# Design review: antibody variants against a BolA/IbaG protein

The target was a BolA/IbaG family iron-sulfur metabolism protein from Sphingomonadales.

Target sequence: MTVAQEMETLLKGAFAPSKLEIINDSAKHSGHSGDDGSGESHFTIVIESEHFSGVSRLNRQRKINGALGDIPGQRVHALAIKASAPDE

The binder was an antibody Fv, starting from: VH: QVQLVQSGAEVKKPGASVKVSCKASGYTFTYFYMNWVRQAPRQGLEWMGMINPDDGVTRYAQKFKDRVTMTRDTSTSTVYMELSSLRSEDTAVYYCARSLVVFPSPLGLGYWGQGTLVTVSS VL: DIVMTQTPLSLSVTPGQPASISCRSSESVLSKYGINFLYWYLHKPGQPPQLLIYLASNRLSGVPDRFSGSGSGTDFTLKISRVEAEDVGVYYCMQYYKLPVTFGGGTKVEIK

Backbone model:
Amino acid sequence: MTVAQEMETLLKGAFAPSKLEIINDSAKHSGHSGDDGSGESHFTIVIESEHFSGVSRLNRQRKINGALGDIPGQRVHALAIKASAPDE
Amino acid sequence: QVQLVQSGAEVKKPGASVKVSCKASGYTFTYFYMNWVRQAPRQGLEWMGMINPDDGVTRYAQKFKDRVTMTRDTSTSTVYMELSSLRSEDTAVYYCARSLVVFPSPLGLGYWGQGTLVTVSS
Amino acid sequence: DIVMTQTPLSLSVTPGQPASISCRSSESVLSKYGINFLYWYLHKPGQPPQLLIYLASNRLSGVPDRFSGSGSGTDFTLKISRVEAEDVGVYYCMQYYKLPVTFGGGTKVEIK
């Protein structure tokens, strides 16, 4: 199971998102600081969920980082998060 | 490394209260729910409730709702579970267990404390 | 509350042989996105419960690949392809789809 597949499973489980896209940006950062050569070091998550309605940007990131367990910072070097609610 | 260290064994009389502590280390304390689960002798595991350490909001199993209080102290990264009006059937090992700050929690109860034996006897 | 029923209550297994444990829930734990909120734990004497399988079929990092989970909805199975001495203990299924969180009654696995 790839890191992207693990993240997809976790985020679907936690937020039942109406939109979810996990973009592997690792190739754009090949050879840069933080590249571990795994091909799974840099990701962008685009996620839309009703669980984010009325939730601040900071708390959305906390919820998403919480749902991903030890993946951010341990298995993925850089994670960009674009979280929205359906009414935005 | 994640560690959950609980307070020591307690012996109580019926009608008393017990307060068990669970000190967390190795992670950001306020990013994860803390759950309490108990196991009576020769019985299965029973979930009692959980607390969000960030805001102190609790969710209790209906069975314990009138007797359990969960609190936290963010300055010491410690959660507490207090069970009042103790009965002999409350004799059990009590565990704290961490889950993700979302519900339903996709990683379940991943890290557990060592357990605290509470014995309720006359 | 979702009732979790495990069978068998105990297993006595020759070392190196397979073991299989069933867990059934009184309500579906399958979300509309195809995610089963079903978990397997091993509880060894003197230790806290240890998570083995999350979301029905995903092994937690560090769990040996002889452990596998399968099933969906209300019917789930944990398999151990070759039982080793370190696998002895009580296995529990758990659902975390709805509160309260509930556990199966346990399956004791021992070596004969």

The site on the target was mostly helical, taking in residues from E6 to F15, E50 and H51, and L58 to L68, with loop residues A16, G69, D70, Q74 and R75. Numbering runs sequentially along each chain and follows no antibody scheme. All structures and binding effects described here came from computation rather than measurement.

## Heavy-chain Y31D and light-chain F37Q

The first mutant replaced two aromatic residues with polar ones, heavy-chain Y31 in CDR-H1 and light-chain F37 in CDR-L1. The starting design could not be placed reliably on the target, so neither had known contacts.

The variant behaved as a compromised binder in the predictions and was dropped. It too lacked a reliable pose, so contacts could not explain the decline or assign it to either mutation.

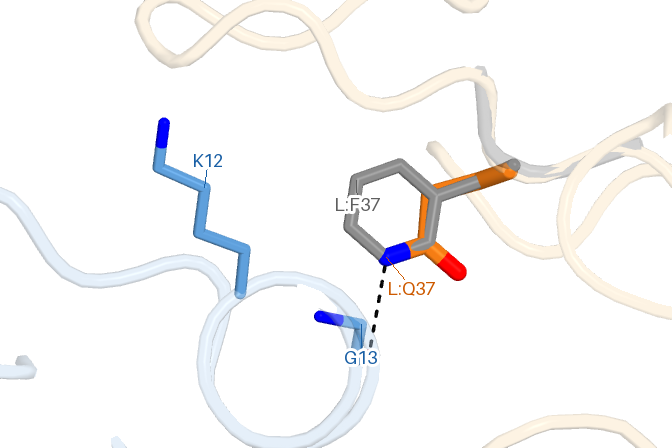
Overlay of light-chain F37Q near target K12 and G13, with the old side chain gray, the new one orange and target residues blue. Each close-up shows one of several predicted models, with close polar atoms joined by dashes; the description keeps to bonds found in a majority of the models.

## Heavy-chain D54E and light-chain N58G

Heavy-chain D54E lengthened an acidic side chain in CDR-H2, while light-chain N58G removed a side chain from CDR-L2. What the old residues touched was again unknown.

The pair was predicted to destabilize the complex, and the start remained the working design. No dependable binding geometry emerged to suggest why.

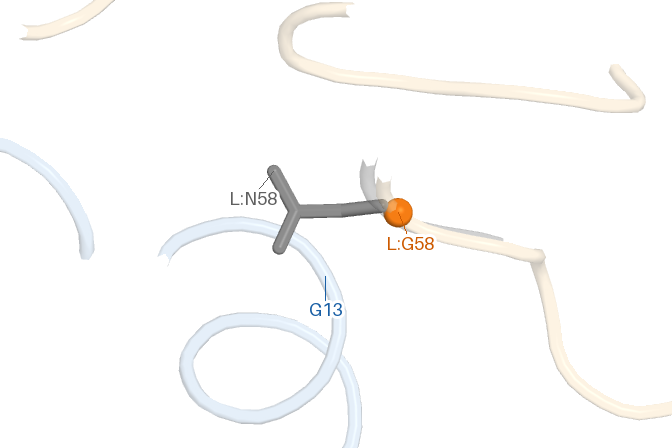
Overlay of light-chain N58G near target G13.

## Heavy-chain D54E and L100P

Heavy-chain D54E was next combined with L100P in CDR-H3, still on a design whose contacts were undefined.

The two substitutions greatly enhanced predicted affinity, and this mutant became the working design. The antibody now adopted a well-defined pose, with heavy-chain E54 against target R62 and heavy-chain P100 against target G66 and A67. Proline restricts the backbone, and its compact ring may suit a patch of helix with so little side-chain relief. Neither mutation was made alone, however, so the gain belonged to the pair.

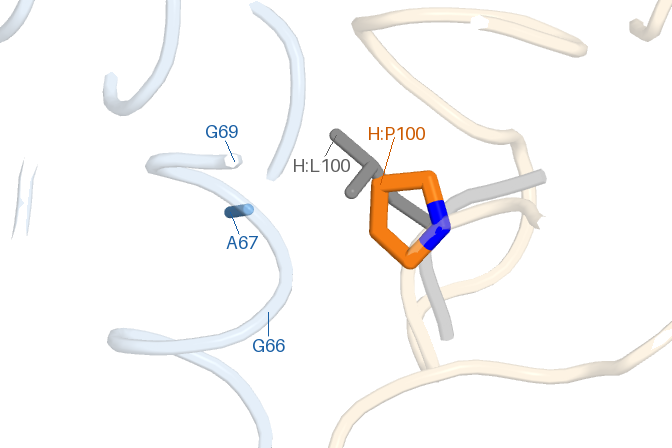
Heavy-chain L100P beside target G66, A67 and G69.

## Heavy-chain P106D

Further along CDR-H3, heavy-chain P106 rested on target L10, A14 and A67. This mutant put aspartate there.

Variant P106D was modelled as a severely compromised binder and was set aside. It could no longer be positioned with confidence. A carboxylate would probably have had to shed water against this nonpolar patch without gaining a partner, and the loop also lost proline's rigidity.

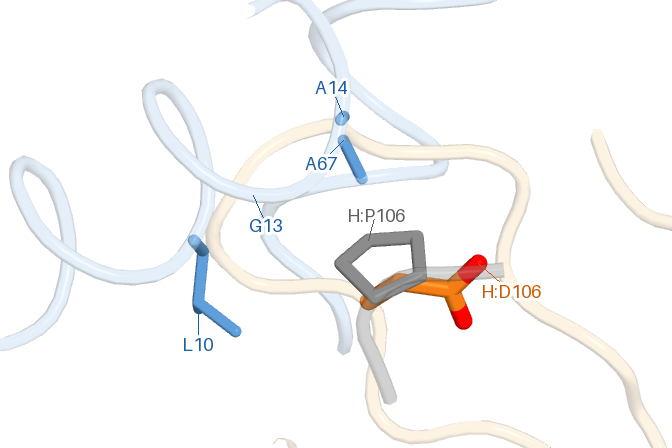
Overlay of heavy-chain P106D with target L10, G13, A14 and A67.

## Heavy-chain Y31N and P100Q

Amide side chains replaced heavy-chain Y31, which lay against target R62 and N65, and heavy-chain P100, which covered target G66 and A67.

The computed outcome was a less stable complex, and neither mutation was kept. N31 made no lasting contact, whereas Q100 stayed against G66 and A67 and hydrogen-bonded to their backbone. Target R62 also lost its hydrogen bond to the heavy-chain T30 backbone and its contact with heavy-chain E54, and heavy-chain P106 left target A67. The new hydrogen bonds apparently did not repay these losses, though the cost could not be divided between the mutations.

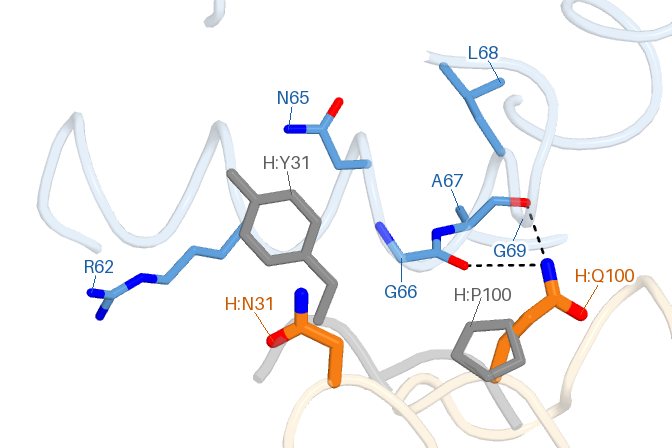
Heavy-chain Y31N and P100Q with target R62 and N65 through G69.

## Light-chain L30V

Light-chain L30, in CDR-L1, had no persistent contact with the target and was shortened to valine.

The L30V substitution was about neutral for predicted affinity, and leucine was retained. Valine did not engage the target either, as might be expected of a conservative change outside the contact surface. The hydrogen bond from the heavy-chain T30 backbone to target R62 disappeared, suggesting that this bond alone mattered little.

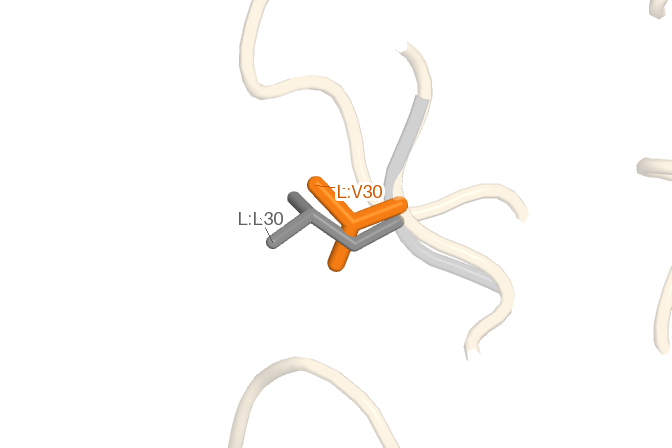
Light-chain L30V, with no target residue near enough to draw.

## Heavy-chain R98S

At the base of CDR-H3, heavy-chain R98 only grazed target G69 and D70. Serine removed its charge and most of its length.

Variant R98S behaved as a much poorer binder in the model and was discarded. S98 made no stable target contact, and the damage spread: heavy-chain Y111 lost its hydrogen bond to target D70, and heavy-chain T30 and E54 lost their interactions with target R62. Arginine may have supported the loop's shape while supplying positive charge near D70.

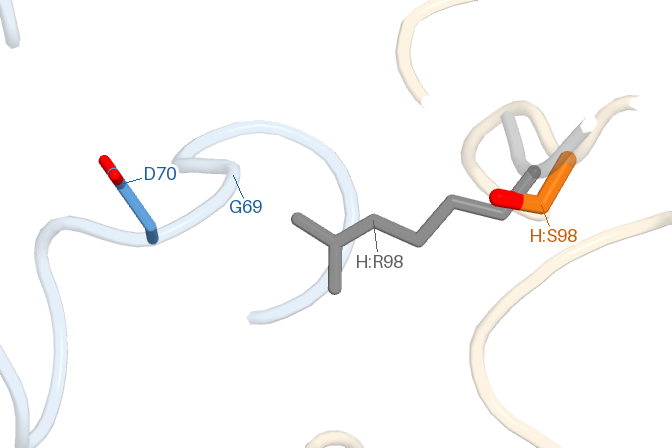
Heavy-chain R98S near target G69 and D70.

## Heavy-chain G110D

Heavy-chain G110, at the other end of CDR-H3, had no consistent target contact. It was changed to aspartate.

G110D was predicted to stabilize the complex and joined the working design. D110 merely brushed target G69, which hardly explained the gain. In many antibodies an aspartate here pairs with the arginine at the loop's base, in this case heavy-chain R98. Such a brace, or simply the loss of a flexible glycine, may have steadied the loop.

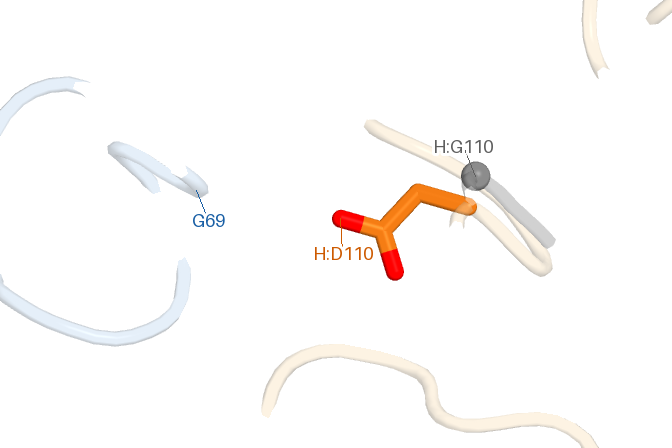
Heavy-chain G110D near target G69.

## Heavy-chain R98Y

With D110 in place, heavy-chain R98 still made only glancing contact with target G69 and D70. This time it became tyrosine, which is large but uncharged.

The R98Y substitution sharply reduced predicted affinity, so arginine stayed. Y98 had no sustained contact with the target, the bond from heavy-chain Y111 to target D70 was lost again, and heavy-chain V101 came away from target R62. Taken with the serine result, this suggested that bulk could not stand in for arginine's charge and hydrogen bonding.

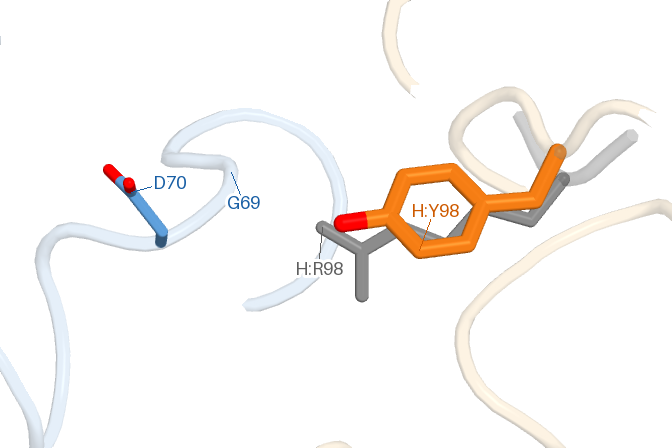
Heavy-chain R98Y near target G69 and D70.

## Heavy-chain Y31K

Lysine replaced heavy-chain Y31, the CDR-H1 residue lying against target R62 and N65.

Variant Y31K was predicted to be a badly compromised binder and was not carried forward. It had no trustworthy pose. Loss of the aromatic surface was a plausible cause, consistent with the earlier mutants containing Y31D and Y31N, and a positive charge beside R62 may have added repulsion.

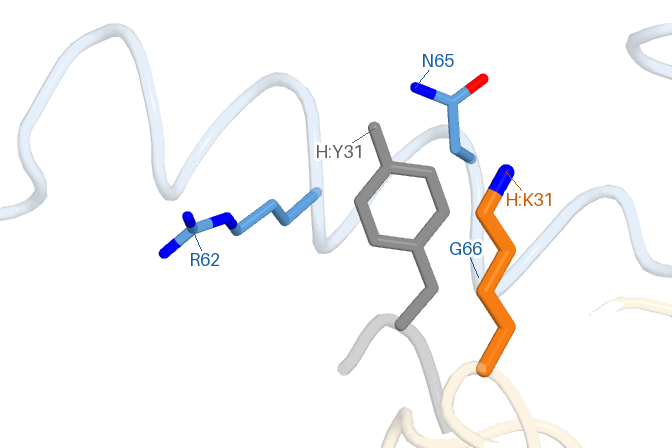
Heavy-chain Y31K with target R62, N65 and G66.

## Heavy-chain P100N

Heavy-chain P100, seated on target G66 and A67, was now changed on its own, to asparagine.

The modelled outcome was a strongly destabilized complex, and proline was kept. Like glutamine before it, N100 hydrogen-bonded to the backbone of G66 and A67, but it packed only against A67. Heavy-chain E54 and V101 lost contact with target R62, as did heavy-chain P106 with target A67, while light-chain N58 picked up target M1. Proline probably held CDR-H3 in a shape that let its neighbours fit, which would also accord with the poorer designs carrying leucine or glutamine here.

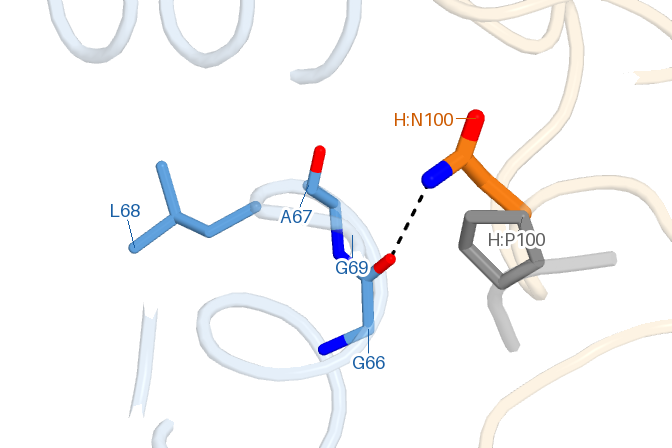
Heavy-chain P100N beside target G66 through G69.

## Heavy-chain R98I and light-chain I35T

Isoleucine replaced heavy-chain R98, at the fringe of target G69 and D70. Threonine replaced light-chain I35, a CDR-L1 residue resting on target G13.

Together the substitutions greatly reduced computed affinity, and both were dropped. The pose became too uncertain to read contacts from. Given the other replacements of R98, losing arginine may have been enough, so the effect of I35T remained unknown.

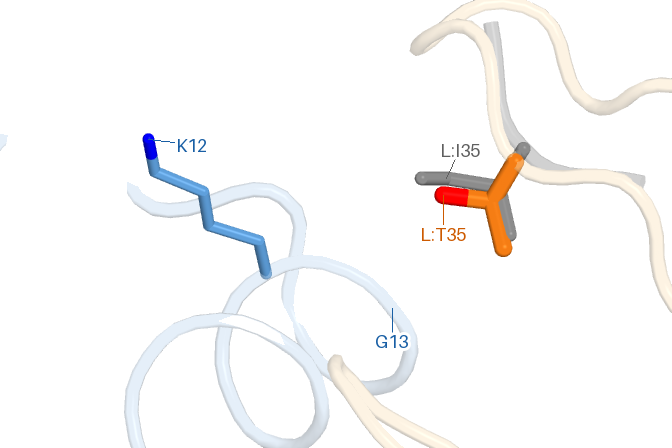
Overlay of light-chain I35T near target K12 and G13.

## Light-chain S61D

Light-chain S61, in CDR-L2, lightly touched target E6 and R75. Aspartate brought a negative charge to this spot.

Variant S61D behaved in the predictions as roughly equivalent to the working design and was not adopted. D61 lay against R75 and formed a salt bridge with it, but also sat close to the negatively charged E6. Attraction and repulsion may have cancelled.

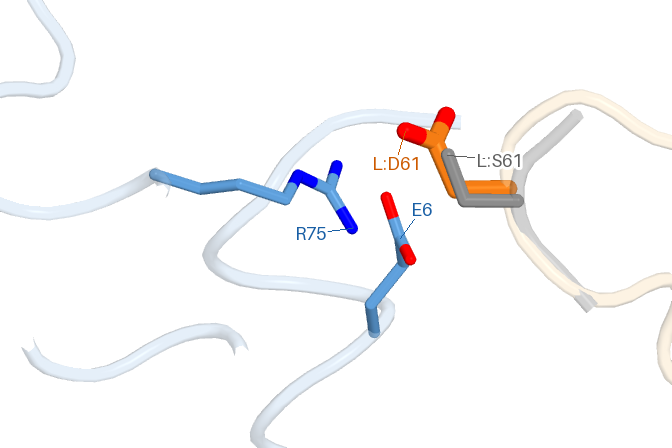
Light-chain S61D with target E6 and R75.

## Heavy-chain P106Q

In the current working design, heavy-chain P106 contacted target A14 and A67. It was replaced by glutamine, which is polar but neutral.

P106Q was computed to destabilize the complex severely, and the working design stood. As with aspartate, no reliable pose remained. Charge alone therefore seemed an insufficient explanation, since both replacements gave up a compact, nonpolar ring that constrained the loop.

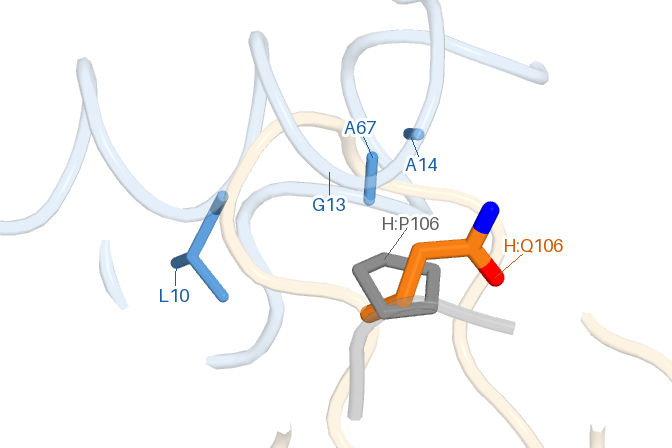
Overlay of heavy-chain P106Q with target L10, G13, A14 and A67.

## Heavy-chain N52D

Heavy-chain N52, in CDR-H2, had no regular contact with the target. Aspartate kept nearly the same shape and added a negative charge.

The N52D substitution greatly enhanced predicted affinity and was kept. D52 formed a salt bridge with target R62, the likely source of the gain. Unlike light-chain D61, it met its partner with no like charge on the target evident nearby, and that partner was already surrounded by heavy-chain contacts.

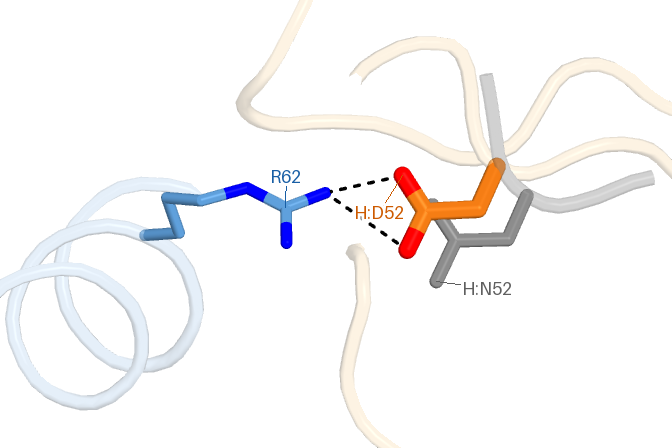
Heavy-chain N52D with target R62.

## The resulting design

The best design overall carried heavy-chain N52D, D54E, L100P and G110D, with the light chain unchanged. It was predicted to bind far better than the start, through a confidently modelled interface.

Final sequence: VH: QVQLVQSGAEVKKPGASVKVSCKASGYTFTYFYMNWVRQAPRQGLEWMGMIDPEDGVTRYAQKFKDRVTMTRDTSTSTVYMELSSLRSEDTAVYYCARSPVVFPSPLGLDYWGQGTLVTVSS VL: DIVMTQTPLSLSVTPGQPASISCRSSESVLSKYGINFLYWYLHKPGQPPQLLIYLASNRLSGVPDRFSGSGSGTDFTLKISRVEAEDVGVYYCMQYYKLPVTFGGGTKVEIK

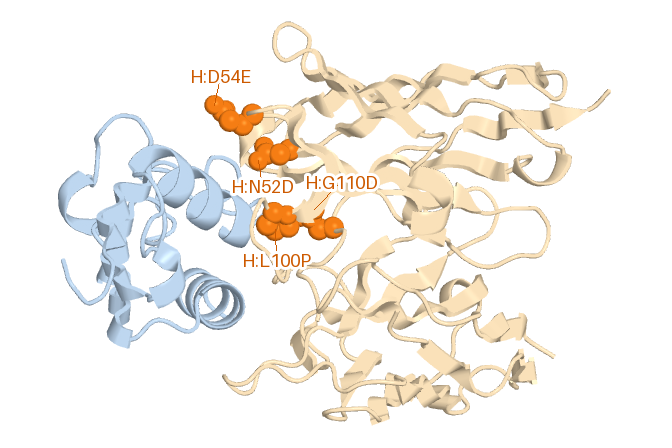
The whole final complex, with the target pale blue, the binder pale orange and side chains that differ from the start as orange spheres.

## What this target wants from a binder

Around target R62, the predictions favored acidic and aromatic heavy-chain residues: D52 for the salt bridge, Y31 for packing, and E54 alongside, although its own contribution was never isolated.

Over the target's small and nonpolar helical residues, they favored a rigid, hydrophobic CDR-H3, above all heavy-chain P100 on G66 and A67 and heavy-chain P106 on A14 and A67. At the loop's base they preferred heavy-chain R98 and D110, despite how little either touched the target.

Other contacts were never varied individually. On the heavy chain, F32 met target G66 and G69, V101 met R62 and K63, V102 met A14, F15 and K63, L107 met L10, and Y111 hydrogen-bonded to D70. On the light chain, Y33 met target A16 and H51, I35 met G13, and framework Y54 met L10.

The predictions argued against polar replacements for either proline, even those that added hydrogen bonds, against lysine at heavy-chain position 31, and against removing heavy-chain R98. They rewarded an added acid facing target R62, but offered no clear return for one placed near both E6 and R75.